# Antibody Fv variants against a Petrotoga cofactor biosynthesis protein

The target is the dinitrogenase iron-molybdenum cofactor biosynthesis domain-containing protein from Petrotoga.

Target sequence: MKIALGIKGSSVNNTHFGMSEKYRIYELENGMLNFIEERINDNFTQHKHSEVEDIMEILSDCNVWVAKSKGKKSKEVIMKSGYTPLIINSDSIQEAEKKIVKALDHR

Starting Fv, numbered sequentially along each chain: VH: EVQLVESGGGLVQPGGSLRLSCAASGFIFSLYNMNWVRQAPGKGLEWVGQIEDVLNGYTTHYAESVKGRFTISRDDSKNSLYLQMNSLKTEDTAVYYCARAGPDGSYLIAYWGQGTTVTVSS VL: DIVMTQTPLSLSVTPGQPASISCKSSQSLVDSDGDNYFNWVLQKPGQSPQRLIYEASDRDSGVPDRFSGSGSGTDFTLKISRVEAEDVGVYYCMQGYSWPTFGQGTKLEIK

This is the structural model for those sequences.
């Protein structure tokens, strides 16, 4: 299971997921969240969020897309595209990582 | 291919108890608020209650008509939602639907199960 | 509780003709971002309810484009441009701004 965490500046993206500057990619294995890589959002614009289709070019292999907040309509589109949106209320990357494990480690 | 399958409905006398189950598949169950909604014969839809996801501490909320009599629980390791119904009344006679919230954290319902029938009658 | 009032409660339509269903809420369902906490739900005969329109105006997957939702805040409308036999059932509006409440339903029948 690959997980993408939206980043803006040095913290978890607190705006629309398509306004992420980059994504931290993880793999969850045996209760351990392993950092894999960062992926740059080449479609980033400060005036408009990327569309779900544009984000899919970057994150198609990631099952779970994690952000602090995102637009309601884009969450529905993300789900209909076969991905799972996960909303967490954390600005800290470390706190977000702990919440990701708490939410997903029931398998 | 979200699936929600309710079971455990049946005939019960007033004052009795019944436990409903809902088996979920096709999504990551632990991430969603889950609801019970009922429909009395020939009537409209009535929300019964909600249990929040693991990140919100599994907090429960109930319609006033069932508060103190019904208890919602979930088991994320079994992808299952439960409704314990105590002190049943004839007005609790309905089809009971397991229902999943949308991803937006609102109280809107995105998916509905097939329903299980509860009849409270002497 | 937020009261949802549907009109009409029953609708009999000749195939190919339009239909319109109104729903009014006792308070605004739009938030500061402009998002409406309002869905349309269809229950076909002998079936469970299913979401038809979400966020007032967006069609769910597989819903034909003859269905359109409109409105914001307190006044919402579902329109069917050309009613077909498969559209029969009971249409419910619902709000999710707070604990969910539903309209009484509108039964759509073919003449």

All structures and binding changes described here are computer predictions, not experimental observations.

## Step 1: VH Asp104

Glutamine goes in place of VH Asp104, a CDR-H3 residue that rests against target Lys72. Predicted binding is about the same, so the starting design remains the parent. The glutamine instead contacts target Ile87 and hydrogen-bonds to its backbone, apparently an even trade.

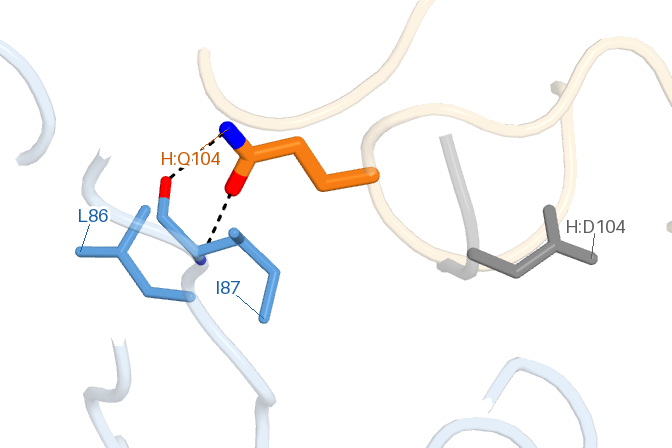
Glutamine in place of VH Asp104 near target Leu86 and Ile87, with the old side chain overlaid in gray, the new one in orange and target residues in blue. Here and below, any dashes link polar atoms that lie close in one sampled model; the discussion ignores those that don't recur across predictions.

## Step 2: VL Tyr54

The mutation is asparagine in place of VL Tyr54, a framework residue lying against Glu76 and Lys80 on a target helix. It is expected to hurt and is dropped. The variant cannot be placed reliably on the target, but a short amide probably covers that helix less well than an aromatic ring.

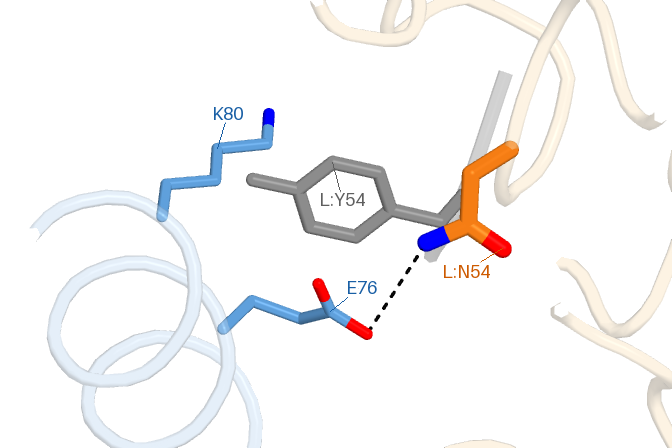
Asparagine in place of VL Tyr54, with target Glu76 and Lys80.

## Step 3: VH Pro103 and Asp104

Tyrosines go in place of both VH Pro103, which touches target Lys75, Glu76 and Met79, and VH Asp104, which touches target Lys72. This variant is predicted to bind worse, and the parent stays. Its contacts are uncertain. The rings may crowd the interface, or CDR-H3 may miss the stiffness of proline.

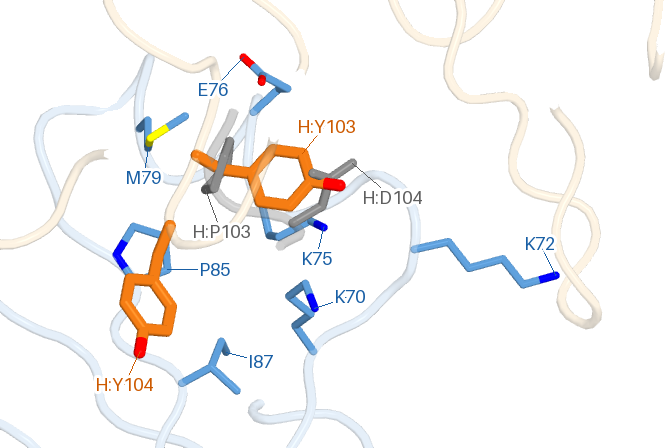
Tyrosines in place of VH Pro103 and Asp104, with target residues including Lys72, Lys75 and Met79.

## Step 4: VH Ser30 and Leu55

This step puts isoleucine in place of VH Ser30 and methionine in place of VH Leu55. The CDR-H1 serine hydrogen-bonds to the target's Ala103 backbone and touches its His106, while the CDR-H2 leucine lies across target Lys99, Lys102 and Ala103.

The pair is expected to hurt and is not kept. No dependable binding geometry emerges. Isoleucine lacks serine's hydrogen-bonding hydroxyl, though either mutation could be responsible.

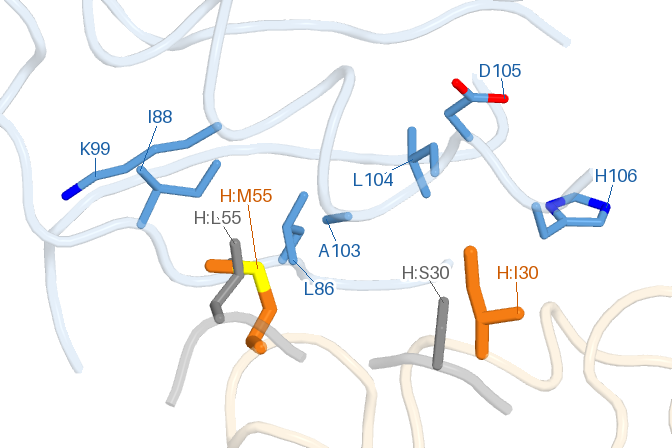
Isoleucine in place of VH Ser30 and methionine in place of VH Leu55, near target Lys99, Ala103 and His106.

## Step 5: VH Leu31

Valine goes in place of VH Leu31, which sits in CDR-H1 against a hydrophobic patch of target Leu86, Ala103 and Leu104. The variant is predicted to bind far better and becomes the parent.

Valine keeps only the contact with target Leu86, so contacts alone do not explain the gain. Perhaps a compact side chain lets the surrounding loop settle more comfortably.

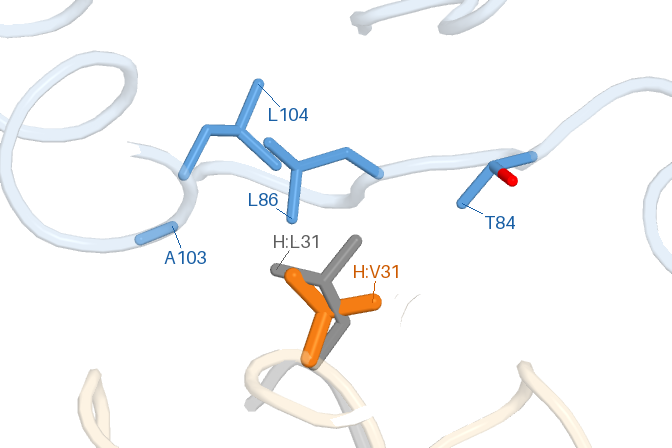
Valine in place of VH Leu31, with target Thr84, Leu86, Ala103 and Leu104.

## Step 6: VH Asp104

Glutamine again goes in place of VH Asp104, which in this parent forms a salt bridge with target Lys72. No real change in binding is expected, and aspartate stays. The glutamine's backbone hydrogen-bonds to target Lys75, and the residue also bonds to the backbone of target Ile87, plausibly offsetting the lost charge pair.

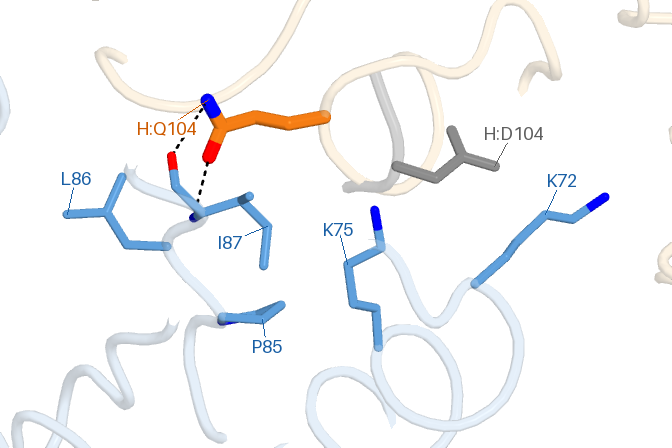
Glutamine in place of VH Asp104, near target Lys72, Lys75 and Ile87.

## Step 7: VH Val31 and Tyr111

The mutations are tryptophan in place of VH Val31, which touches target Leu86, and methionine in place of VH Tyr111, a CDR-H3 residue against target Met79. Predicted binding is far worse, so both are discarded. The model gives no trustworthy placement. Tryptophan may be too bulky where valine outperforms leucine, but losing the tyrosine could also matter.

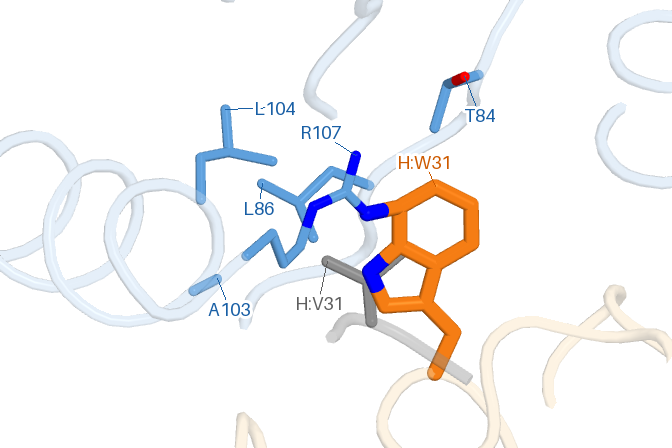
Tryptophan in place of VH Val31, near target Leu86, Ala103 and Leu104.

## Step 8: VH Gly102 and Asp104, VL Tyr37

Here isoleucine goes in place of VH Gly102, glutamine in place of VH Asp104, and aspartate in place of VL Tyr37 in CDR-L1. In the parent, VH Asp104 pairs with target Lys72, while the other two make no steady target contact. The combination is expected to help, and all three carry forward.

VH Ile102 meets target Lys72 and Met79, VH Gln104 hydrogen-bonds to the target's Ile87 backbone, and VL Asp37 forms a salt bridge with target Lys72. Nearby, VH Pro103 trades its packing against target Lys75 for a backbone hydrogen bond, and VH Leu108 reaches target Lys72. Glutamine alone is neutral, so the gain probably needs at least one of its companions, through added nonpolar contact or the relocated salt bridge.

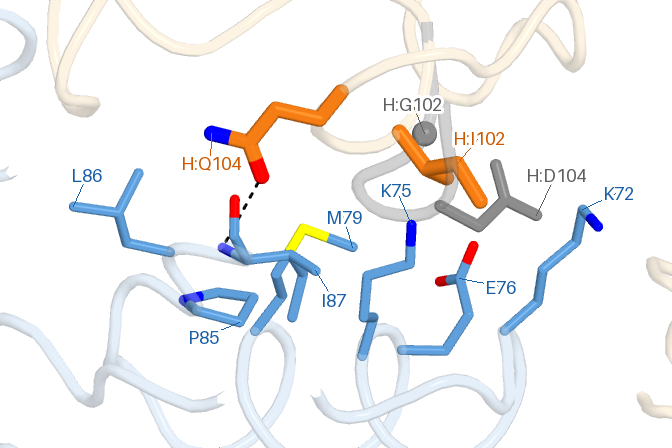
Isoleucine in place of VH Gly102 and glutamine in place of VH Asp104, with the parent overlaid, near target Lys72, Met79 and Ile87.

## Step 9: VL Asp35

Threonine goes in place of VL Asp35, a CDR-L1 residue that only grazes target Lys72. Predicted binding holds level, and the parent is unchanged. Target Lys72 gains a hydrogen bond from the threonine and a salt bridge from VL Asp33, while VL Glu55 loses target Lys73. These shifts may cancel.

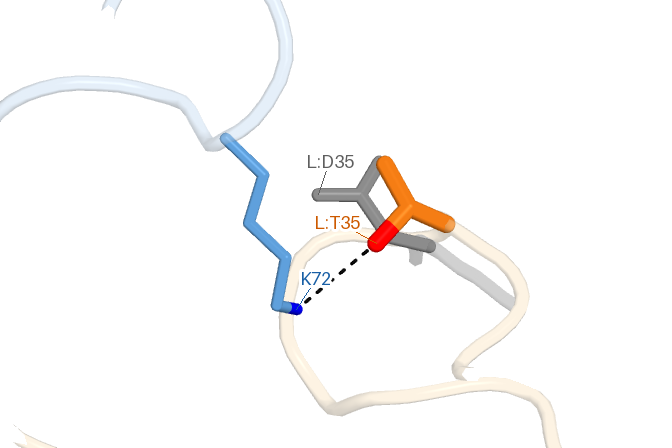
Threonine in place of VL Asp35, with target Lys72.

## Step 10: VL Ser61

In CDR-L2, tyrosine goes in place of VL Ser61, now in only faint contact with target Lys80. It is expected neither to help nor to hurt, and is not kept. The ring does lie against that lysine, but the contact may be too exposed to add much.

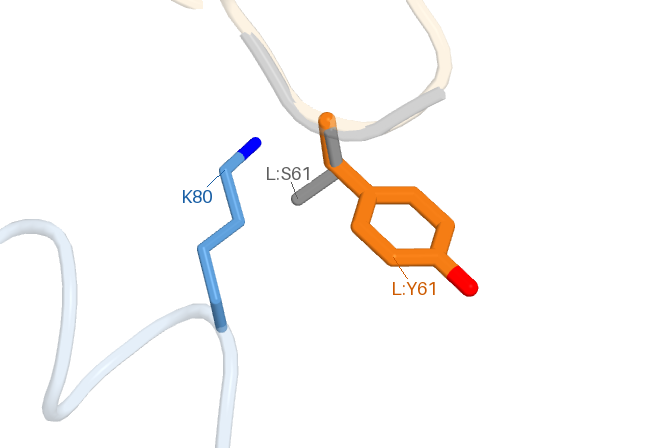
Tyrosine in place of VL Ser61, with target Lys80.

## Step 11: VH Glu52, Val54 and Gln104

This variant has lysine in place of VH Glu52, isoleucine in place of VH Val54 and serine in place of VH Gln104. In CDR-H2, the glutamate has no stable target contact and the valine touches target Lys102 and Ala103. The glutamine bonds to the target's Ile87 backbone.

Binding is predicted to be much the same, so the parent stays. VH Lys52 finds no steady partner, VH Ile54 touches only target Lys102, and VH Ile28 loses target Leu104. VH Ser104 still touches target Ile87, and its backbone hydrogen bond to target Lys75 may make up for the bond it loses.

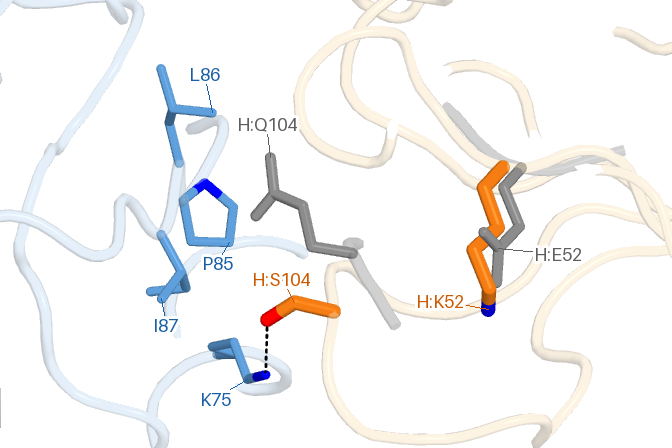
Serine in place of VH Gln104 and lysine in place of VH Glu52, with target Lys75, Pro85, Leu86 and Ile87.

## Step 12: VH Ser30 and Pro103

Lysine goes in place of VH Ser30, which hydrogen-bonds to target Ala103 and His106, and aspartate in place of VH Pro103, which bonds through its backbone to target Lys75 and touches target Met79 and Pro85. The pair is expected to hurt badly and is dropped.

VH Lys30 touches target Ala103 and Leu104 and bonds to the target's Asp105 backbone, VH Asp103 forms a salt bridge with target Lys75, and VH Asp76 loses target His106. The new polar contacts probably cannot replace the close fit of serine, proline or both.

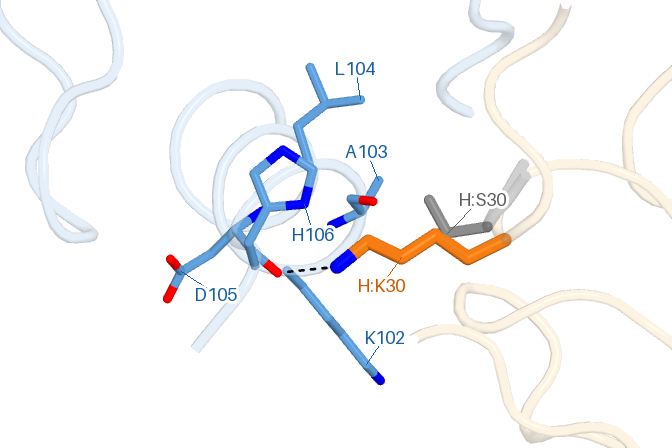
Lysine in place of VH Ser30, with target Lys102 through His106.

## Step 13: VH Leu55

Threonine goes in place of VH Leu55, which spans target Lys99, Lys102 and Ala103. The variant is predicted to bind worse, so leucine stays. Threonine merely brushes target Leu86, Ile87 and Ala103. This suggests that the helix, with its alanine and the hydrocarbon stems of its lysines, suits a longer nonpolar partner.

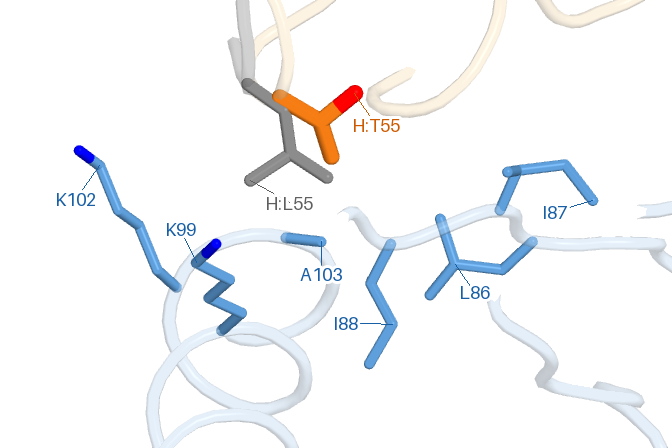
Threonine in place of VH Leu55, near target Leu86, Lys99, Lys102 and Ala103.

## Step 14: VH Val31 and Gln104, VL Asp58

The step combines isoleucine in place of VH Val31, serine in place of VH Gln104 and asparagine in place of VL Asp58 in CDR-L2. The old residues contact target Leu86, Ile87 and Lys73 respectively, the last through a salt bridge. Together the mutations are expected to hurt, and none is kept.

VH Ile31 adds target Ala103, but VH Ser104 only skims target Lys75, VL Asn58 hardly reaches target Lys73, and VH Ile102 loses target Met79. The missing salt bridge is a plausible cause, though it is not tested alone.

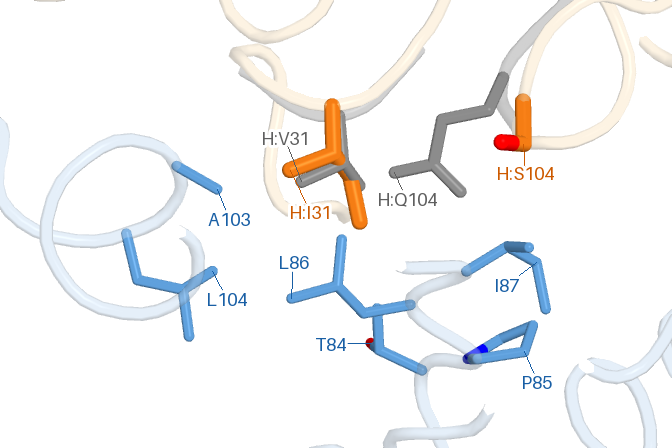
Isoleucine in place of VH Val31 and serine in place of VH Gln104, near target Leu86, Ile87 and Ala103.

## Step 15: VH Leu55, VL Asp33

Glutamines go in place of VH Leu55, against target Lys99, Lys102 and Ala103, and VL Asp33, which lightly touches target Lys70. Worse binding is predicted, and the parent stands.

VH Gln55 retains only target Ala103, VL Gln33 skims target Lys70 through Lys72, and VH Ser30 loses its hydrogen bond to target His106. Reduced coverage of the helix would fit the threonine result, although the VL mutation may contribute.

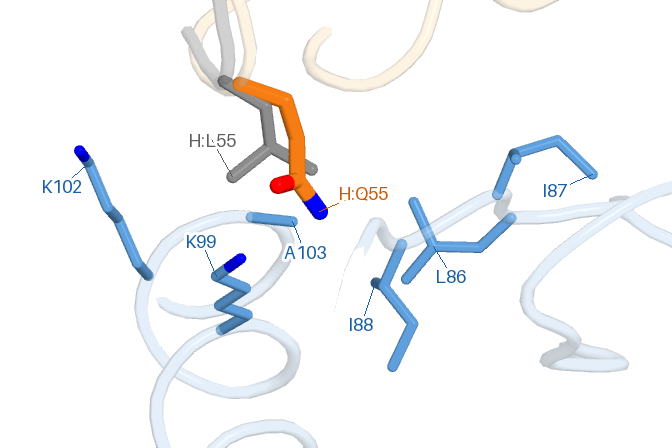
Glutamine in place of VH Leu55, near target Lys99, Lys102 and Ala103.

## Step 16: VH Tyr32 and Gly57

Phenylalanine goes in place of VH Tyr32, a CDR-H1 residue against target Met79, and aspartate in place of VH Gly57, a CDR-H2 residue with no steady target contact. This variant is predicted to bind better and becomes the parent.

VH Phe32 keeps target Met79 and VH Asp57 just reaches target Lys102, while VH Ile28 loses target Leu104 and VH Leu108 loses target Lys72. The contacts offer no clear explanation. A less polar ring beside methionine, or a negative charge near lysine, might be responsible.

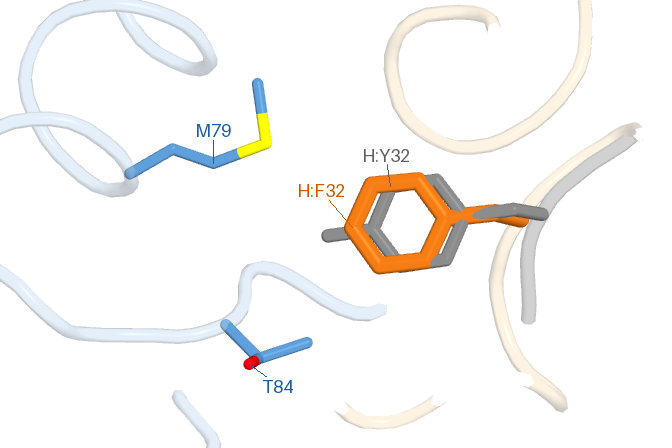
Phenylalanine in place of VH Tyr32, with target Met79 and Thr84.

## Step 17: VH Leu55, VL Asp37

Alanine goes in place of VH Leu55, which covers target Lys99, Lys102 and Ala103, and tyrosine in place of VL Asp37, which pairs with target Lys72. These mutations are expected to hurt greatly and are discarded.

VH Ala55 only grazes target Ile87, and VL Tyr37 touches target Lys72 without a salt bridge. VH Ser30 loses its bond to target His106, and VH Pro103 its contact with target Pro85. Weakening separate parts of the interface at once probably explains the size of the drop.

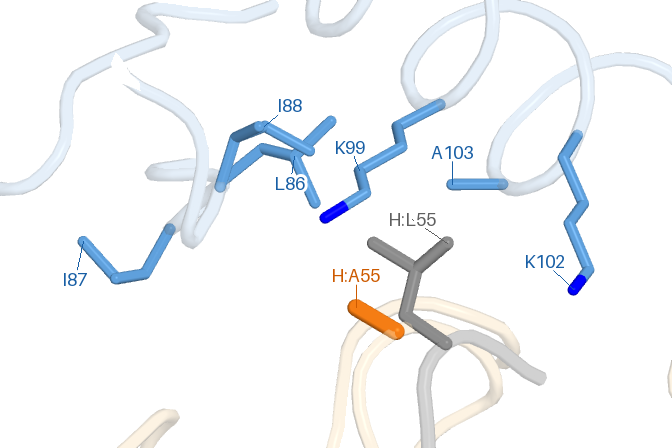
Alanine in place of VH Leu55, near target Ile87, Lys99, Lys102 and Ala103.

## What the predictions favor

The best design is the parent from step 16, which has a confidently modelled interface and is predicted to bind far better than the start. It carries VH Val31, Phe32, Asp57, Ile102 and Gln104, plus VL Asp37.

Final sequence: VH: EVQLVESGGGLVQPGGSLRLSCAASGFIFSVFNMNWVRQAPGKGLEWVGQIEDVLNDYTTHYAESVKGRFTISRDDSKNSLYLQMNSLKTEDTAVYYCARAIPQGSYLIAYWGQGTTVTVSS VL: DIVMTQTPLSLSVTPGQPASISCKSSQSLVDSDGDNDFNWVLQKPGQSPQRLIYEASDRDSGVPDRFSGSGSGTDFTLKISRVEAEDVGVYYCMQGYSWPTFGQGTKLEIK

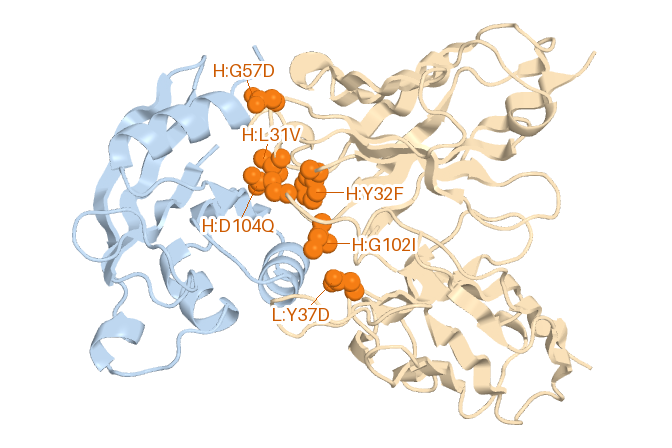
The final complex, with the target pale blue, the binder pale orange and side chains that differ from the start as orange spheres.

In VH, the predictions favor well-sized nonpolar side chains. The clearest cases are compact Val31 against target Leu86 and longer Leu55 across target Lys99, Lys102 and Ala103. Combined mutations also support VH Phe32 and Pro103 around target Met79, VH Ile102 beside target Lys72, and a small hydrogen-bonding VH Ser30 at target Ala103 and His106. VH position 104 is more forgiving, with aspartate and glutamine about equal.

In VL, they favor aromatic Tyr54 against target Glu76 and, on less direct evidence, acidic Asp37 and Asp58 facing target Lys72 and Lys73.

They argue against shortening VH Leu55 or making it polar, and against combinations that enlarge VH Ser30 or Val31, replace VH Pro103, or remove those VL acids. An extra contact alone is a poor reason to expect better binding to this target.